Interviewer: The target is the Tudor domain of Ribonuclease TUDOR 1 from Arabidopsis thaliana.

Its sequence is: NPKRGDIVLAQFSLDNSWNRAMIVTAPRAAVQSPDEKFEVFYIDYGNQETVPYSAIRPIDPSVSAA

The starting minibinder is: MIIYYKGFRLLDLSINYKGIDYSAIAIYRKGRPTYLFVFLEDEGTIFLRWKNGKFSYSKGNPPVSDDHMEVIKEFAEIVERAEQ

The predicted pose of the binder on its target:
């Protein structure tokens, strides 16, 4: 389950593009439906949005500190 | 601990305050203000933005206890020293 502080891809509601984001608020319980809501911060744009679980995808962080 | 992504980096922080572990994440983006997110259990997530050489308390943050305010200040001081 995505949790606060996770870096993810989130789908921006206005243009449906997938963007790098950090989870700001996550449900306390395990996610039980794709409609469950998360608050995300879009790192590259500086704005926040509430998105459903279905609009969140894992991101593979750069594994190198390069 | 610093985690690098293309175009930004994260500073993952933790402190122990009165026996309780707290965590925070600072987000650094070149040419942009640094953001600081402090994670508090029952008071949620606190957002601070770098402005005029100091972190400022963003509108919309929930009220916090005095102890949690001290936790926030401690994280802010750590990041402010790193910006020195």
């Amino acid at each position: 389950n995505p949790k606060r502080g996770d870096i993810v891809l989130a789908q921006f509601s206005l243009d449906n593009s997938w963007n790098r984001a950090m989870i700001v608020t996550a449900p306390r319980a395990a996610v039980q439906s794709p409609d469950e809501k998360f608050e995300v911060f879009y790192i590259d744009y500086g704005n926040q949005e509430t998105v459903p679980y279905s609009a969140i995808r894992p991101i593979d962080p750069s594994v190198s500190a390069a | 601990m610093i985690i690098y992504y293309k175009g930004f980096r994260l500073l993952d922080l933790s402190i122990n305050y009165k026996g309780i572990d707290y965590s925070a994440i600072a987000i650094y983006r070149k040419g942009r203000p640094t953001y600081l997110f402090v994670f508090l259990e029952d008071e949620g997530t606190i957002f601070l933005r770098w402005k005029n050489g100091k972190f400022s308390y963003s509108k919309g943050n929930p009220p916090v206890s005095d102890d949690h305010m001290e936790v926030i200040k401690e994280f802010a001081e750590i990041v402010e020293r790193a910006e020195q």

Designer: All structures and binding outcomes here are computed predictions, not measurements.

Interviewer: Is the binder with Tyr5Gly, Phe8Tyr and Phe39Asn stronger than the starting design?

Designer: No, it is predicted to be far weaker. Originally, binder Tyr5 rests on target Ile7, Phe8 on target Arg20 and Ile43, and Phe39 on target Arg4. The mutant has no reliable pose. Losing two rings and adding a hydroxyl to another may spoil that packing, but no single change can be blamed.

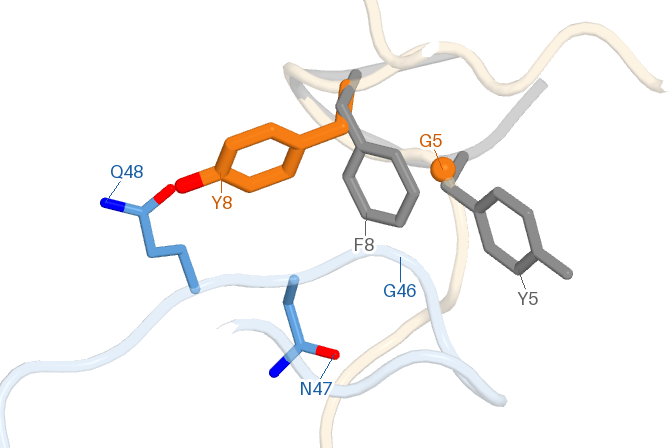
Phe8Tyr and Tyr5Gly near target Gly46, Asn47 and Gln48, with the old binder overlaid on the new pose, old side chains gray, new ones orange and target residues blue. In every panel, a dashed line is a polar contact in that particular model; the text counts only contacts that most of the models share.

Interviewer: How would you characterise the effect of Phe37Leu?

Designer: Unfavourable: predicted binding suffers. From the binder's fourth strand, Phe37 covers a hydrophobic patch of target Met22, Val24 and Phe41. With leucine the placement becomes uncertain, suggesting that this version of the binder relies on the larger ring.

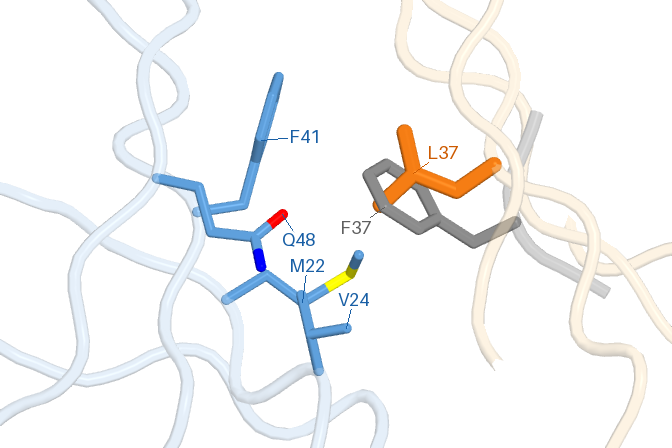
Phe37Leu beside target Met22, Val24 and Phe41.

Interviewer: Are Leu40Tyr and Thr45Ile worth making?

Designer: Not for binding; no real difference is expected. Binder position 40 only grazes target Arg4 either way. Isoleucine at 45 gives up threonine's hydrogen bond to the target Val24 backbone but packs against target Val24 and Thr25, perhaps an even trade. The starting design remains the current lead.

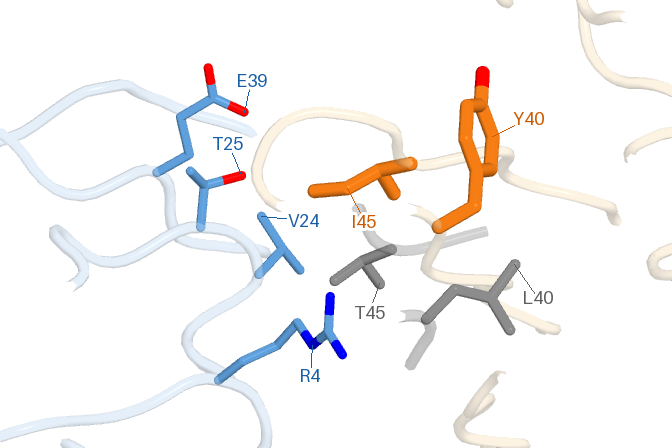
Thr45Ile and Leu40Tyr with target Arg4, Val24 and Thr25.

Interviewer: Does Phe37Ala bring stronger binding than the current lead's?

Designer: No, modelled binding weakens. Where the ring spans target Met22, Val24 and Phe41, alanine's methyl group hardly reaches Met22. The binder shifts, and its Ile25, Ile27 and Arg29 lose some packing too. The likely cost is a poorly covered hydrophobic patch.

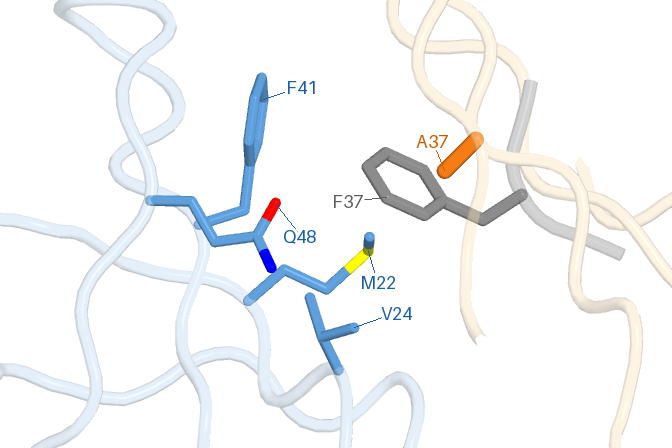
Phe37Ala beside target Met22, Val24 and Phe41.

Interviewer: Is it correct that a mutant with Phe8Val, Tyr35Phe and Ile72Val outperforms the current lead?

Designer: No, it is predicted to underperform. In the lead, binder Phe8 lies against target Arg20 and Ile43, and Tyr35 against target Phe41, while Ile72 in the binder's helix has no steady contact. The mutant cannot be placed confidently, so contacts don't reveal which change matters.

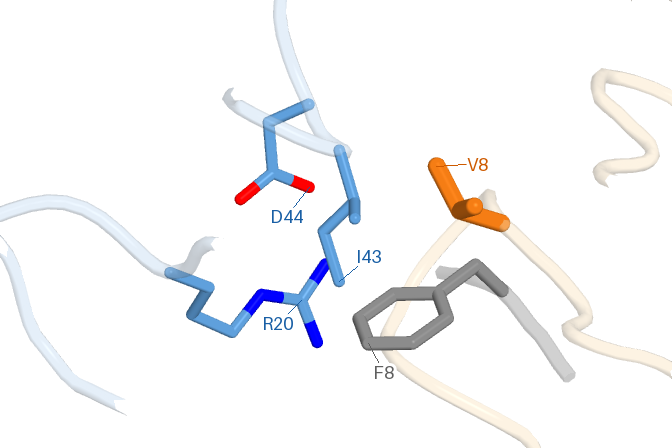
Phe8Val with target Arg20, Ile43 and Asp44.

Interviewer: True or false: Tyr5Ile, Leu10Trp and Leu40Asp would cost some binding.

Designer: True, the predicted loss is large, and no dependable pose remains. Binder Tyr5 and Leu10 normally share target Ile7, and Leu40 skims target Arg4. Tryptophan might crowd the interface, and aspartate is a poor strand former, but their effects can't be separated.

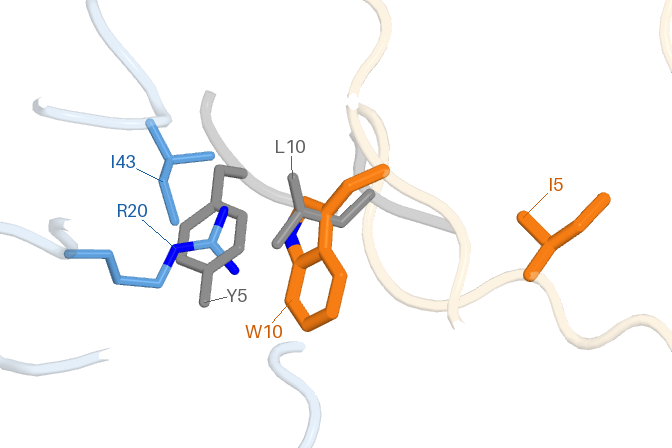
Leu10Trp and Tyr5Ile near target Arg20 and Ile43, with the old binder overlaid on the new pose.

Interviewer: Is the Phe8Tyr and Ile25Ala mutant stronger than the current lead?

Designer: No, far weaker in the prediction, with its placement unresolved. Ile25, on the binder's third strand, ordinarily meets target Gly5 and Met22. Alanine may leave a gap there, while tyrosine adds a polar group to the ring that sits on target Arg20 and Ile43. Either could contribute.

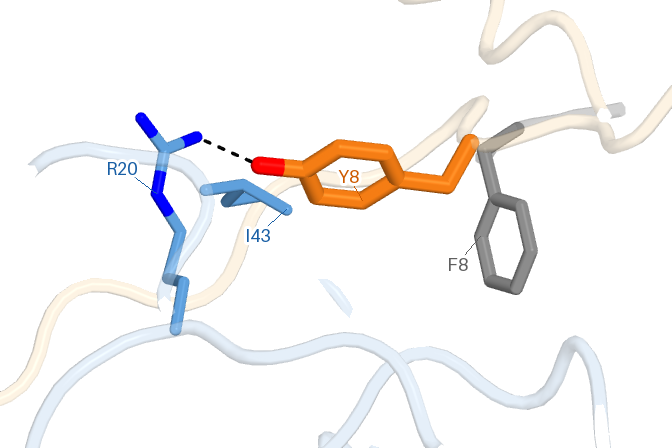
Phe8Tyr near target Arg20 and Ile43, with the old binder overlaid on the new pose.

Interviewer: What is the effect of Tyr4Asn, Ile25Met and Phe37His?

Designer: Very unfavourable: computed binding falls sharply, and no clear pose emerges. Binder Tyr4 has no steady partner, but Ile25 and Phe37 both press on target Met22. Flexible methionine and polar histidine together plausibly suit that greasy surface less well.

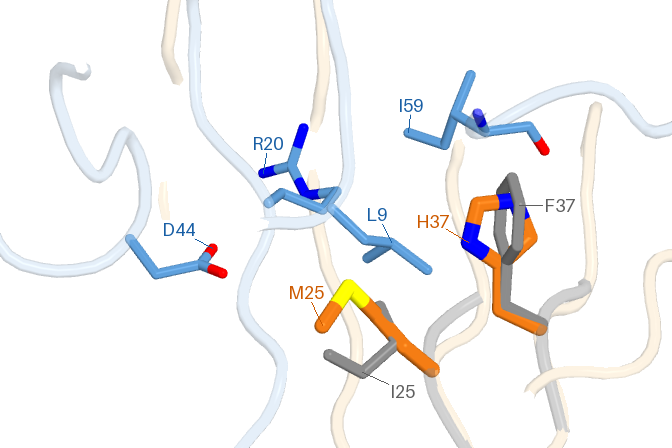
Phe37His and Ile25Met near target Leu9, Arg20, Asp44 and Ile59, with the old binder overlaid on the new pose.

Interviewer: What about Tyr4Glu, Lys6Phe and Arg32Lys? Worth it?

Designer: Not for binding, which is expected to stay level. Binder position 6 keeps its hydrogen bond to target Arg20, presumably because it uses the backbone. Positions 4 and 32 make glancing contact at most. The pose shifts, with binder Tyr5 and Ile27 losing packing while Ile2 gains it on target Asp60 through Ser62. The lead stands.

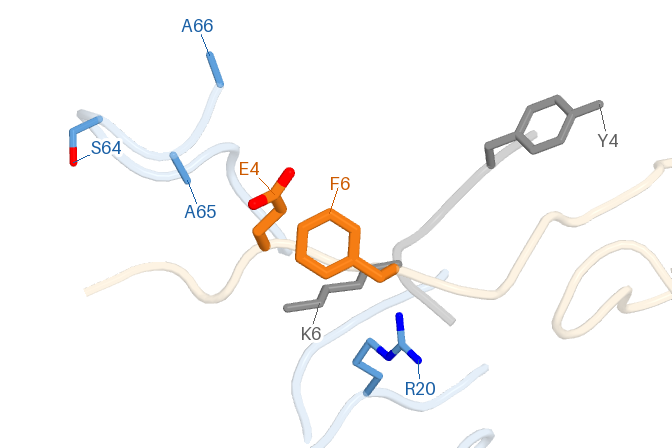
Lys6Phe and Tyr4Glu with target Arg20, Ser64, Ala65 and Ala66.

Interviewer: Do Arg29Lys and Ser58Met bring about stronger binding?

Designer: Yes, stronger binding is predicted, and both enter the current lead. Binder Lys29 keeps arginine's hydrogen bond to the target Ile43 backbone but not its packing, and loop position 58 has no steady contact either way. Binder Phe47 gains target Phe41 as binder Ile27 leaves it and target Met22. These contacts don't clearly explain the gain.

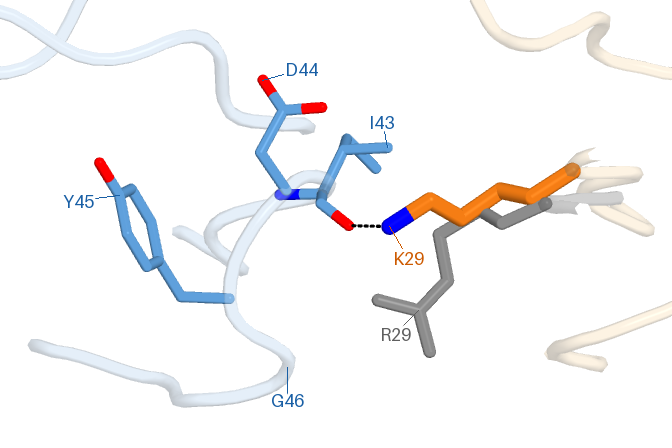
Arg29Lys beside target Ile43, Asp44, Tyr45 and Gly46.

Interviewer: Is it fair to say that adding Tyr5Leu and Leu10Arg outperforms this lead?

Designer: No, it underperforms in the prediction. Both binder positions leave target Ile7 as the pose shifts. Leu5 moves to target Ser62, Val63 and Ala66, and Arg10 hydrogen bonds to the target Gly5 backbone. Binder Phe37 also loses target Val24. The new contacts apparently fail to repay the lost hydrophobic packing.

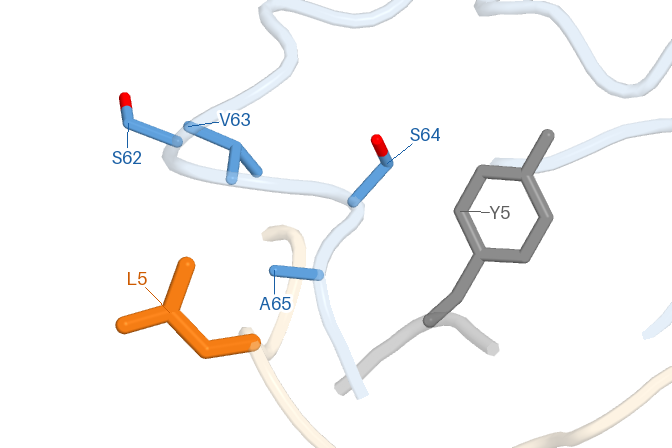
Tyr5Leu near target Ser62 through Ala65, with the old binder overlaid on the new pose.

Interviewer: True or false: Ser23Glu would cost some binding.

Designer: False; predicted binding is retained, though not improved, so the lead stays. Serine on the binder's third strand scarcely reaches target Arg4, whereas the longer, negative glutamate forms a salt bridge. The cost of drawing both charges out of water may cancel their attraction.

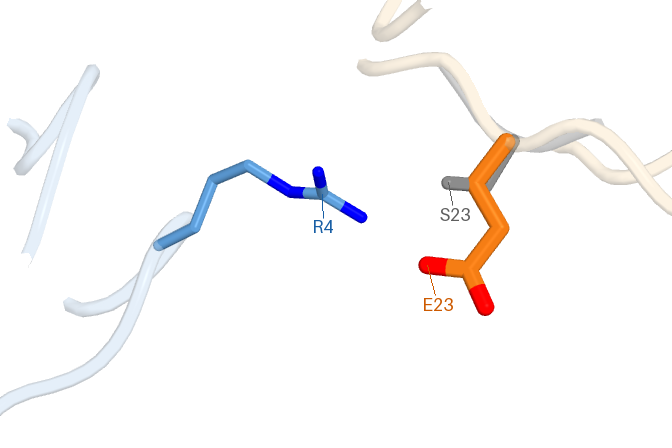
Ser23Glu beside target Arg4.

Interviewer: Is the Ile2Pro, Ile3Ser and Asp42Tyr mutant a stronger binder?

Designer: No, it is modelled as far weaker, without a trustworthy pose. The two binder isoleucines only brush target Ser64 and Val63, but proline and serine could destabilise their strand. Tyrosine also removes the charge that pairs binder Asp42, in a loop, with target Arg28. Either explanation could apply.

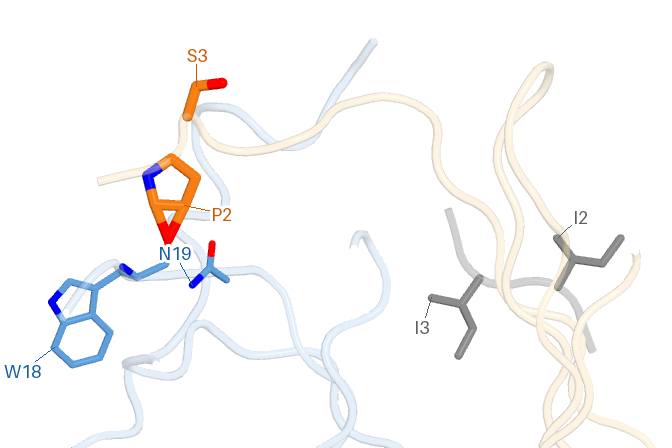
Ile2Pro and Ile3Ser near target Trp18 and Asn19, with the old binder overlaid on the new pose.

Interviewer: How would you characterise Lys6Glu, Ser23Glu and Phe47Leu together?

Designer: Favourable: predicted binding improves, and all three join the current lead. Binder Glu6 keeps the backbone hydrogen bond to target Arg20 and adds one to target Ser62. Leu47 preserves the packing on target Phe41, while Glu23 has no steady partner here. Binder Ile27 regains target Met22, and Lys29 pairs with target Asp44. No change can take sole credit.

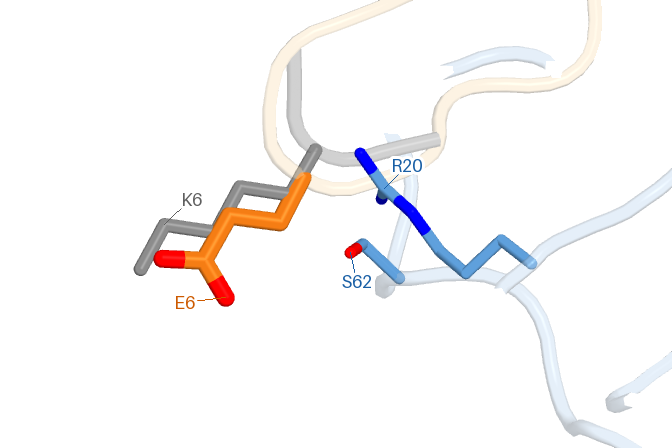
Lys6Glu with target Arg20 and Ser62.

Interviewer: Would Phe8Val, Ile25Thr and Tyr57Phe be worthwhile?

Designer: Not for binding; little difference is expected, so they aren't kept. Binder position 8 holds target Ile43 but loses Ile7 and Arg20, position 25 holds target Met22 but loses Gly5, and position 57 has no steady contact. New packing by binder Ile2, Tyr4 and Tyr5 may compensate for the smaller side chains.

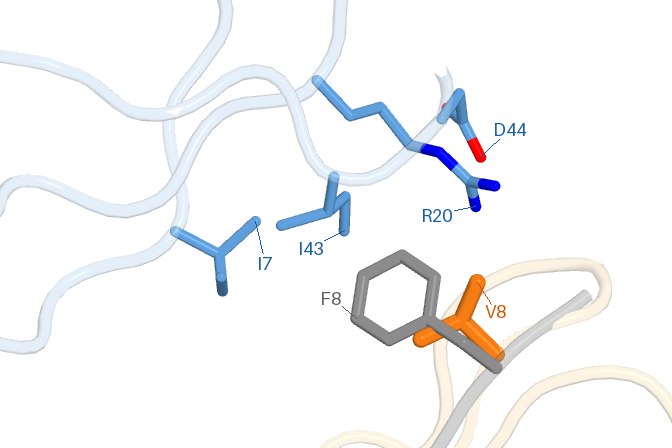
Phe8Val with target Ile7, Arg20 and Ile43.

Interviewer: Does Phe37Leu strengthen binding in the current lead?

Designer: No, predicted binding matches the lead, which keeps phenylalanine. Leucine reaches target Met22 and Phe41 but not Val24, and binder Leu10 now also meets target Met22. The same change is predicted to weaken the starting design, so its cost seems to depend on the rest of the binder.

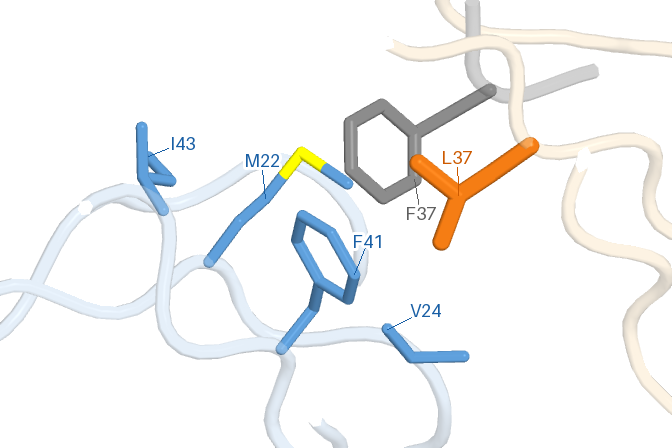
Phe37Leu with target Met22, Val24, Phe41 and Ile43.

Interviewer: Is it correct that Ile3Arg outperforms the current lead?

Designer: Correct, it is predicted to bind better, and it is kept. On the binder's first strand, isoleucine rests on target Pro61, whereas arginine hydrogen bonds to the target Gly5 backbone. Binder Glu23 also pairs with target Arg4, although binder Lys29 loses its salt bridge and Thr45 its hydrogen bond. Arginine's long reach and polar tip may help secure this edge.

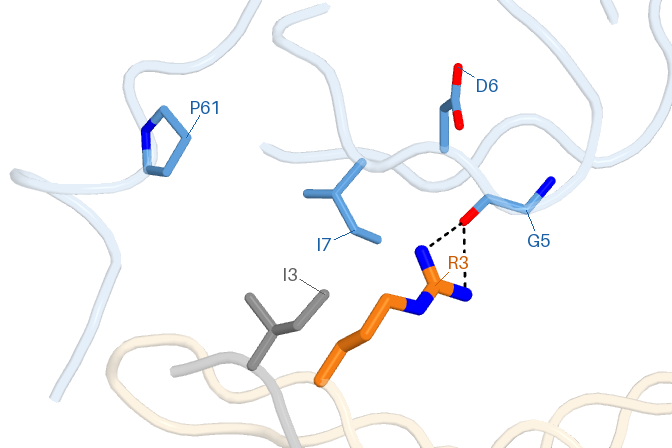
Ile3Arg with target Gly5, Asp6, Ile7 and Pro61.

Interviewer: Which design is best overall?

Designer: The one carrying Ile3Arg, Lys6Glu, Ser23Glu, Arg29Lys, Phe47Leu and Ser58Met. It is predicted to bind far better than the start, with a confidently modelled interface.

Its sequence is: MIRYYEGFRLLDLSINYKGIDYEAIAIYKKGRPTYLFVFLEDEGTILLRWKNGKFSYMKGNPPVSDDHMEVIKEFAEIVERAEQ

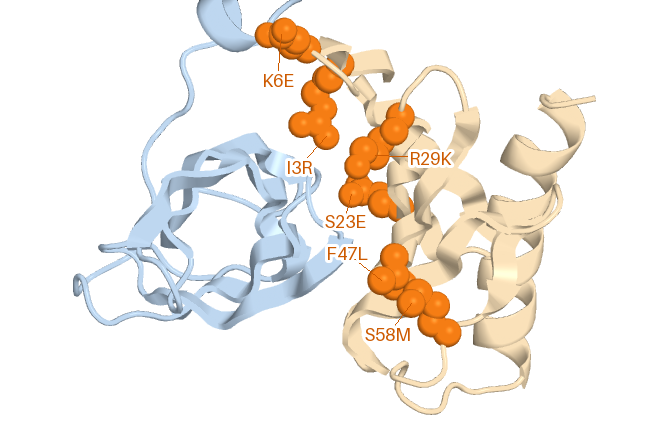
The final complex, with the target pale blue, the binder pale orange and side chains that differ from the start as orange spheres.

Interviewer: What does this target want from a binder?

Designer: The predictions favour a hydrophobic sheet face. Binder Ile25, Ile27, Tyr35 and Phe37 cover the patch around target Met22 and Phe41, with Phe37 and Thr45 on target Val24. Binder Tyr5, Phe8 and Leu10 gather on target Ile7. Phenylalanine is the safest choice at binder positions 8 and 37, where valine and leucine respectively are tolerated only in an improved lead.

Around that face, they favour polar contacts: binder Arg3 and Lys29 to the backbone of target Gly5 and Ile43, and the backbone of binder Glu6 to target Arg20. Binder Glu23, Glu41 and Phe39 surround target Arg4, although adding the Glu23 salt bridge alone brings no predicted gain.

They argue against alanine at binder position 37, and against combinations that strip large hydrophobic side chains from the sheet, put tyrosine at 8, histidine at 37 or arginine at 10, or bring proline or aspartate into the strands.